Target, an Hpt domain-containing protein from Okeania: MIVEVIENIRQEVQIEGEADLVTDLIDLFIEDTPQQLLAIKEAIDNSATKTLKKSAHSLRGSSGNLGVVRLAEISAILEQKAKAGTITKAEAETLFTQLENEFIIAKSVLEELQV

Starting design, a 67-residue minibinder: HDPKLFLELIDKAKKIKRENPGASDDEKIEKVVKAFYDFLKENGIDDPSEIRMKQKLLPRLERLVVA

Backbone model:
């Protein structure tokens, strides 16, 4: 769960008098994820299966870093199906819509955790 | 893929601090930096976006080990 992971990271890395590292990690994620989503969408639109696998792998990794589990799970499905060559364009578009929705939710939660 | 990889890096840094009480600050920092890049290699972390996010952590790990 996002809240539990973020608060655990904050607690474990806190140094008195130091800036909140968690705010920087959240900013980077919110900044990078739209570009990763765009890369996934373009790969789907172009039927670029190899690029789709790579782009989904990136989002899976960055989502996993902050405990954004739903994004990581959907990205993993997309990555696996692209690797296996078993994904249709319609299926990929459905998963992409889910990624967009889950990012909106995750962004709201992460922004509330920034100090 | 484990959502705890960030916390594992933090735990490694704390272990280095705990296990090297007589080491100089520079020696502890060198161990943390080595452990960080070894961790990336051991876990097959080669994606630039994932590496960039983890690299944000490294300066904080360096300060934790000497704090």

The site is mostly helical. Target Ile9, Val13, Leu21, Leu25, Leu28, Phe29 and Leu66 form a nonpolar surface, bordered by acidic Glu12, Glu18 and Asp32 and a stretch from Ser58 to Asn65 rich in small and polar residues. The binder meets it mainly with helices 1 and 3. All structures and outcomes here are computed predictions, and real binding may differ. Each design makes substitutions in the parent sequence, the best binder so far, and is compared with it.

L7W replaces a helix 1 leucine that rests against target Asn8 and Ile9. The design is predicted to bind worse. It has no reliable placement on the target, so the cause is uncertain, though the indole may be too bulky for this spot.

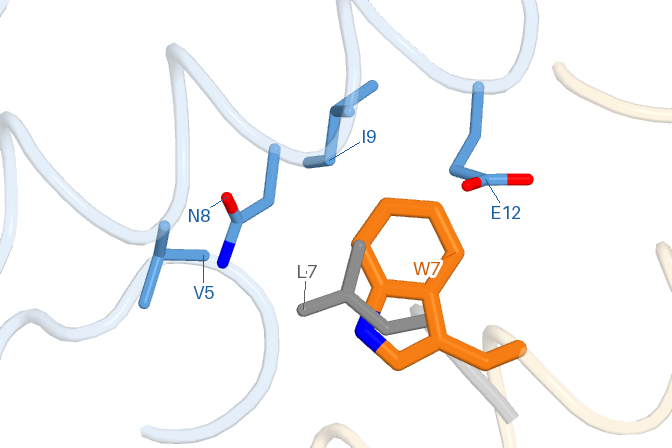
L7W, with the old side chain in gray, the new one in orange, and target Val5, Asn8, Ile9 and Glu12 in blue. The close-ups each come from a single predicted structure, whose polar contacts are dashed; the discussion ignores those that don't recur across predictions.

P3F and I10L change a loop proline touching target Gly64 and a helix 1 isoleucine touching target Glu12 and Val13. Predicted binding is reduced. No dependable complex emerges, and either the loss of proline's rigidity or the altered side-chain shapes could be responsible.

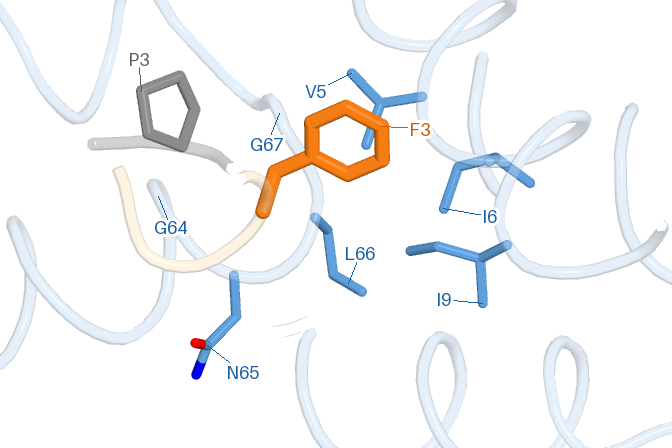
P3F, overlaid on the parent's pose, near target Val5, Ile9, Gly64 and Asn65.

H1D changes the binder's first residue, which lies against target Arg60. Alongside it, R60V replaces the binder's own Arg60 in helix 3, which hydrogen-bonds to the backbone of target Val13 and Ala19 and contacts Ile15 and Leu21. Predicted binding is about unchanged, and the parent sequence stays. The aspartate touches target Gly64, while the valine meets target Val13 and Leu21, where nonpolar packing may offset the lost hydrogen bonds.

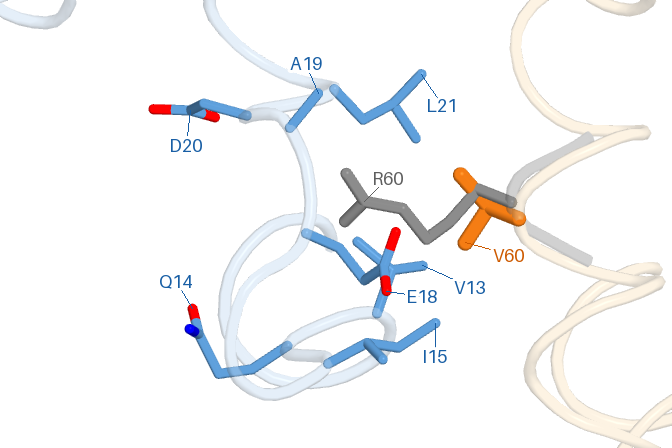
R60V beside target Val13, Ile15, Ala19 and Leu21.

F6Q and M53P alter both contact helices. Binder Phe6 sits on target Ile9, Leu25 and Asn65, and binder Met53 on target Leu28, Phe29, Asn65 and Leu66. The result is a large predicted loss. The binder cannot be placed with confidence. Glutamine is a polar group on a greasy surface and proline tends to break helices, so either could contribute.

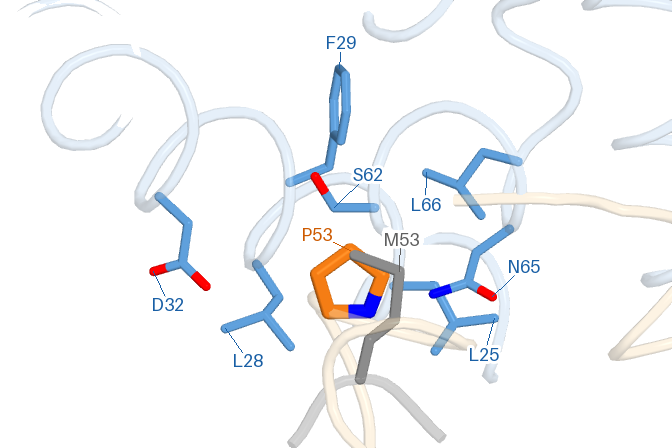
M53P, overlaid on the parent's pose, among target Leu28, Phe29, Asn65 and Leu66.

E50F and R63T, both in helix 3, replace a glutamate that grazes target Gly61 and Asn65 and an arginine salt-bridged to target Glu18. The design is expected to bind about as well as the parent sequence and is not kept. The phenylalanine contacts target Asn65 and the threonine target Ile15, while binder Met53 shifts toward target Leu25. New packing may balance the lost bridge.

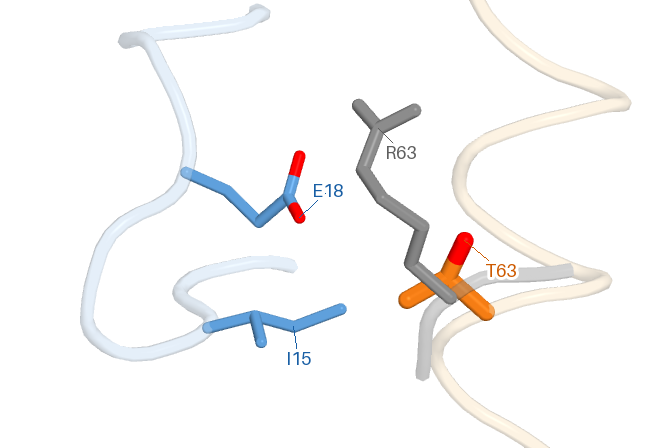
R63T with target Ile15 and Glu18.

S49Y replaces a serine early in helix 3 that hydrogen-bonds to target Gln36. This substitution is expected to help, and it enters the parent sequence. The tyrosine lies against target Asp32 and Gln36, suggesting that a broad ring covering this helix face is worth more than serine's hydrogen bond.

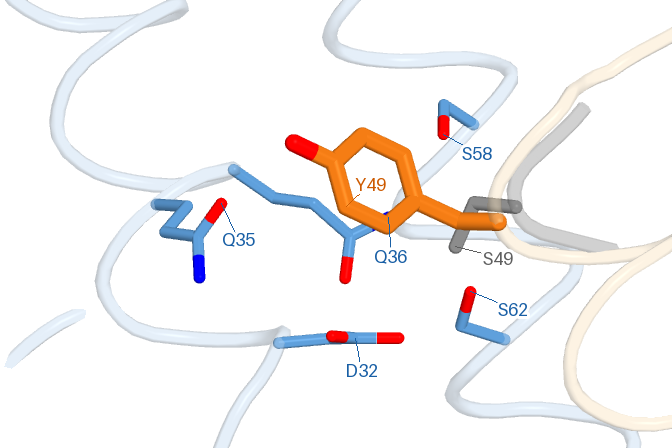
S49Y near target Asp32, Gln35 and Gln36.

M53A shortens the helix 3 methionine that reaches target Leu28, Phe29, Asn65 and Leu66. The design is expected to be a weaker binder. Alanine only skims target Leu25, Leu28 and Asn65, probably leaving a hydrophobic hollow unfilled.

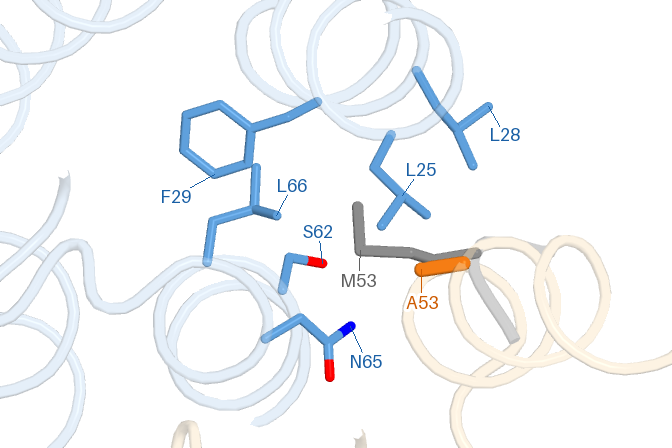
M53A facing target Leu25, Leu28, Phe29 and Leu66.

Y49F removes the hydroxyl from the ring lying on target Asp32 and Gln36, and R60D replaces the arginine bonded to the backbone of target Val13 and Ala19. Predicted binding is sharply reduced. There is no trustworthy pose to inspect. Aspartate would plausibly be repelled by target Glu18 and nearby backbone carbonyls, but the hydroxyl's part is not tested separately.

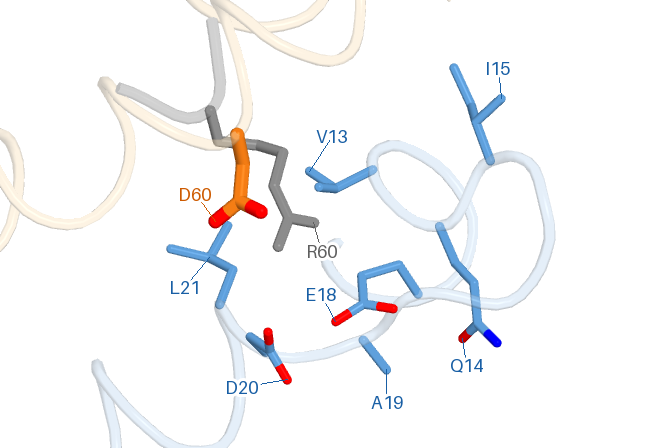
R60D near target Val13, Glu18, Ala19 and Asp20.

H1S changes the terminal histidine, now only brushing target His57 and Arg60, and R52K changes a helix 3 arginine that rests on target Leu28 and pairs with Asp32. Together they give a predicted gain, and both are carried forward. Lysine keeps the packing and the salt bridge, serine makes little contact, and binder Leu7 regains a contact with target Ile9. These small differences do not clearly explain the gain.

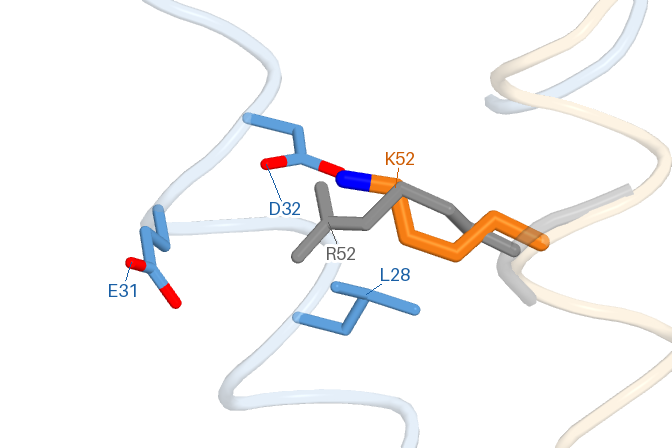
R52K with target Leu28, Glu31 and Asp32.

M53D and R63K replace the methionine on target Phe29, Asn65 and Leu66 and the arginine paired with target Glu18. This design is predicted to bind far worse. Its position on the target is unresolved. Since lysine preserves the positive charge, the likelier cause is the cost of burying aspartate among nonpolar side chains.

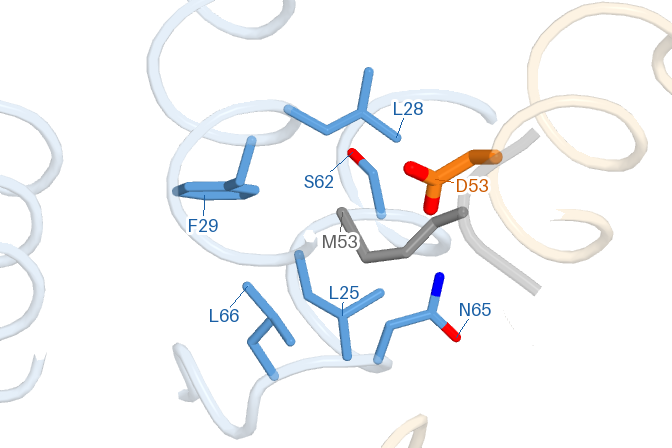
M53D, overlaid on the parent's pose, among target Leu25, Leu28, Phe29 and Leu66.

K54W and K56L replace two helix 3 lysines, the first hydrogen-bonded to target Asn65 and the second lying across target Leu25 and Leu28. Predicted binding is improved, and the parent sequence takes both. The tryptophan makes only glancing contact with target Asn65, the leucine fits against target Asp24, Leu25 and Leu28, and binder Met53 picks up target Ser62. Leucine probably suits this nonpolar patch better than lysine, although neither substitution is tested alone.

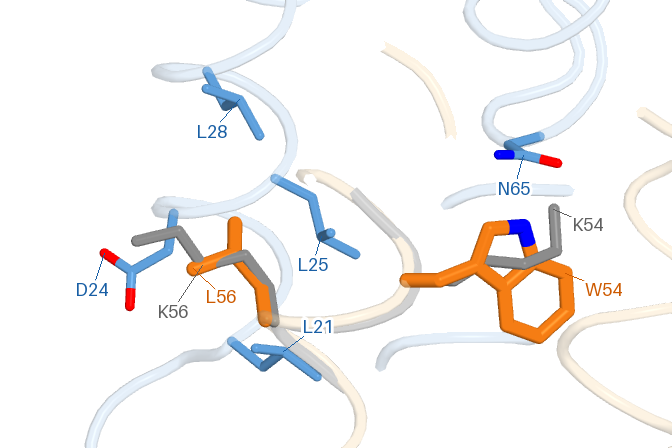
K56L and K54W with target Asp24, Leu25, Leu28 and Asn65.

D47Y changes a loop aspartate hydrogen-bonded to target Ser58, while K52N changes the lysine that spans target Leu28 and pairs with Asp32. The combination is expected to hurt. Tyrosine leans on target His57 and Ser58 without the hydrogen bond, and asparagine hardly reaches the lysine's partners. Losing either polar interaction could account for the result.

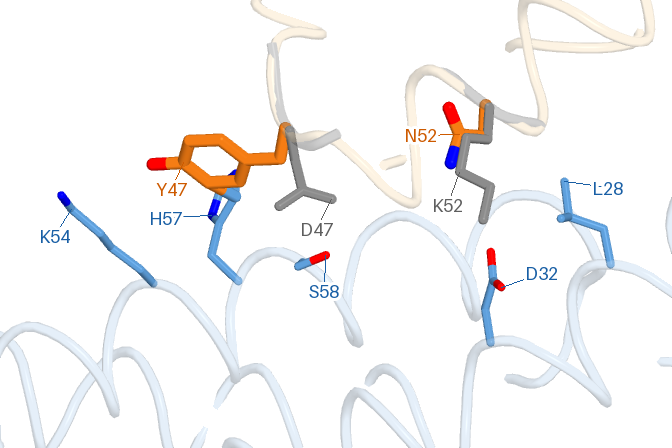
D47Y and K52N near target Leu28, Asp32, His57 and Ser58.

F6M replaces the helix 1 ring on target Ile9, Leu25 and Asn65, and E30A replaces a helix 2 glutamate with no consistent target contact. The design is expected to be a stronger binder and becomes the parent sequence. Methionine touches the same residues as the ring, and alanine stays off the interface. The contacts leave the gain unexplained; a more adaptable side chain at position 6 or a steadier helix 2 are both possible.

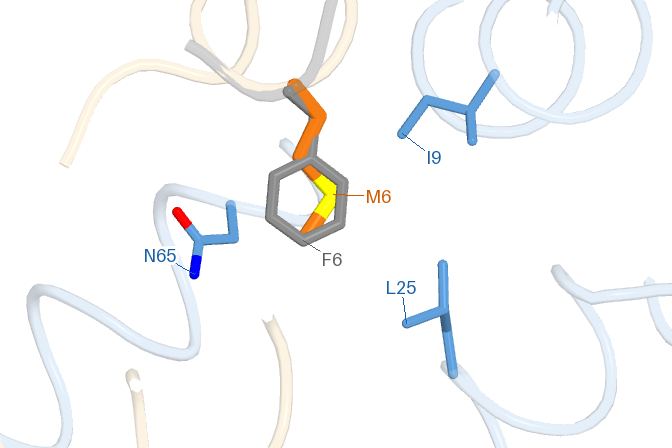
F6M against target Ile9, Leu25 and Asn65.

E50L and M53F change the glutamate now resting on target Gly61 and the methionine contacting target Phe29, Ser62, Asn65 and Leu66. A predicted loss follows. Leucine covers target Ser58, Gly61 and Ser62. Phenylalanine meets target Leu25, Leu28, Asn65 and Leu66 but misses Phe29, and binder Tyr49 loses target Gln36. The rigid ring may fit the hollow less well, though the leucine could also be at fault.

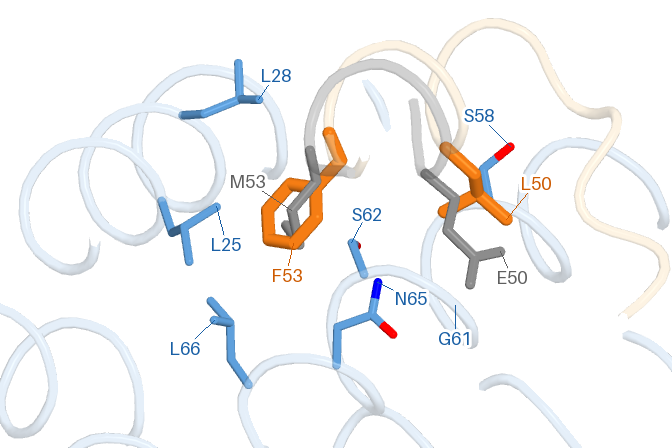
M53F and E50L with target Leu25, Leu28, Ser58, Gly61 and Asn65.

D2G alters a loop aspartate that just reaches target Gly64, and M53L alters the same methionine on target Phe29, Ser62, Asn65 and Leu66. Predicted binding is essentially unchanged, so neither is adopted. Glycine remains peripheral, and leucine contacts target Leu28 and Ser62. An aliphatic side chain of similar size seems an adequate filler, even without reaching target Phe29.

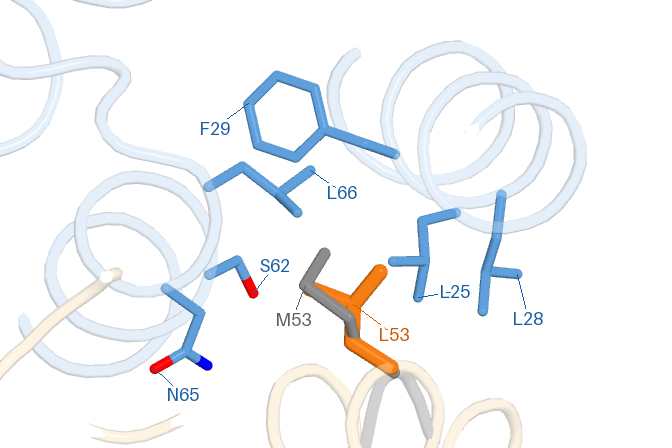
M53L among target Leu28, Phe29, Ser62 and Leu66.

R60K replaces the binder arginine that bonds to the backbone of target Val13 and Ala19 and lies along Ile15 and Leu21. The design is predicted to bind worse. Lysine keeps target Ala19 and Leu21 and forms a salt bridge with Glu18, but gives up Val13 and Ile15. Charge alone is apparently insufficient. Contact around target Val13, which the tolerated valine retains, may matter more.

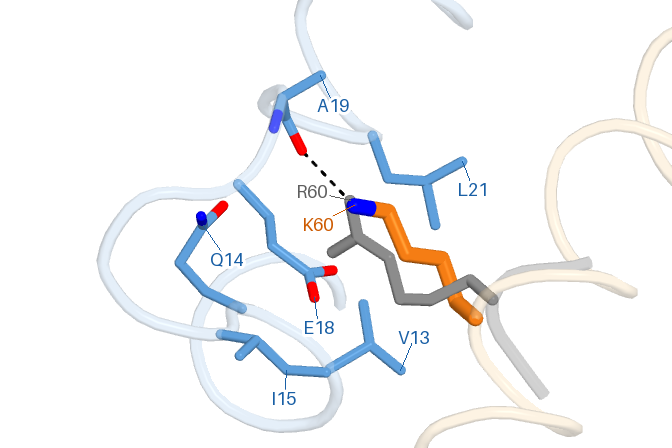
R60K beside target Val13, Ile15, Glu18, Ala19 and Leu21.

E50K reverses the charge next to target Gly61, and K52A trims the lysine that contacts target Leu28 and Asp32. The design is expected to be a much weaker binder. The new lysine still touches target Gly61, but alanine forms no salt bridge and scarcely meets target Leu28. That loss is a likely cause, in line with the K52N design, and the charge reversal may add to it.

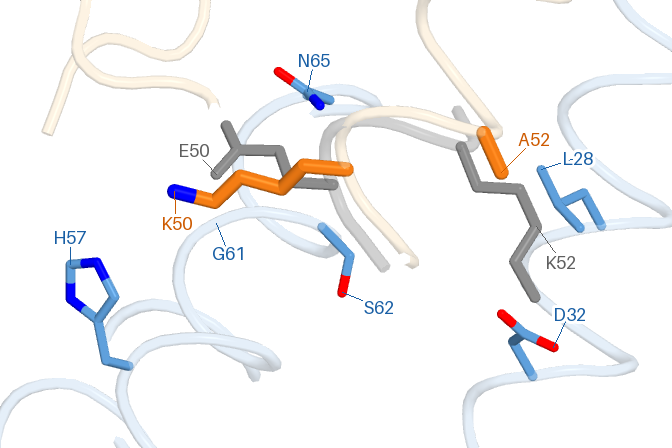
E50K and K52A near target Leu28, Asp32 and Gly61.

The best design carries H1S, F6M, E30A, S49Y, R52K, K54W and K56L. It is predicted to bind far better than the starting design, and its interface is modelled with confidence.

Final sequence: SDPKLMLELIDKAKKIKRENPGASDDEKIAKVVKAFYDFLKENGIDDPYEIKMWQLLLPRLERLVVA

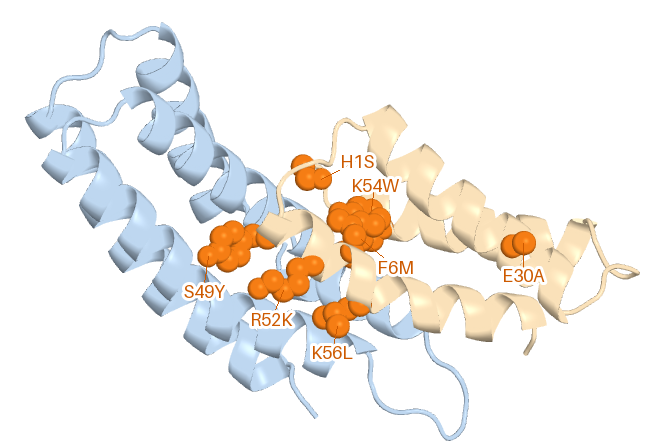
The final complex, with the target in pale blue, the binder in pale orange and side chains that differ from the start as orange spheres.

The predictions favor a binder that covers the target's nonpolar surface with medium-sized hydrophobic side chains: methionine at position 6 on target Ile9 and Leu25, methionine or perhaps leucine at 53 in the hollow by target Phe29, and leucine at 56 on target Leu25 and Leu28. Binder Leu7, Ile10 and Leu64 extend this packing. Tyrosine at 49, over target Asp32 and Gln36, is the only predicted gain traced to a single substitution.

Around the edge, the favored design sets positive charges against the target's acids, pairing binder Lys14, Lys52 and Arg63 with target Glu12, Asp32 and Glu18 respectively, although Arg63 appears replaceable. It also keeps binder Asp47 hydrogen-bonded to target Ser58, and binder Arg60 to the backbone of target Val13 and Ala19.

The predictions argue against tryptophan at binder position 7, alanine at 53 and lysine at 60. Less certainly, because the evidence comes from paired substitutions, they disfavor proline, aspartate or phenylalanine at 53, glutamine at 6, an acid at 60, and short, uncharged side chains at 52.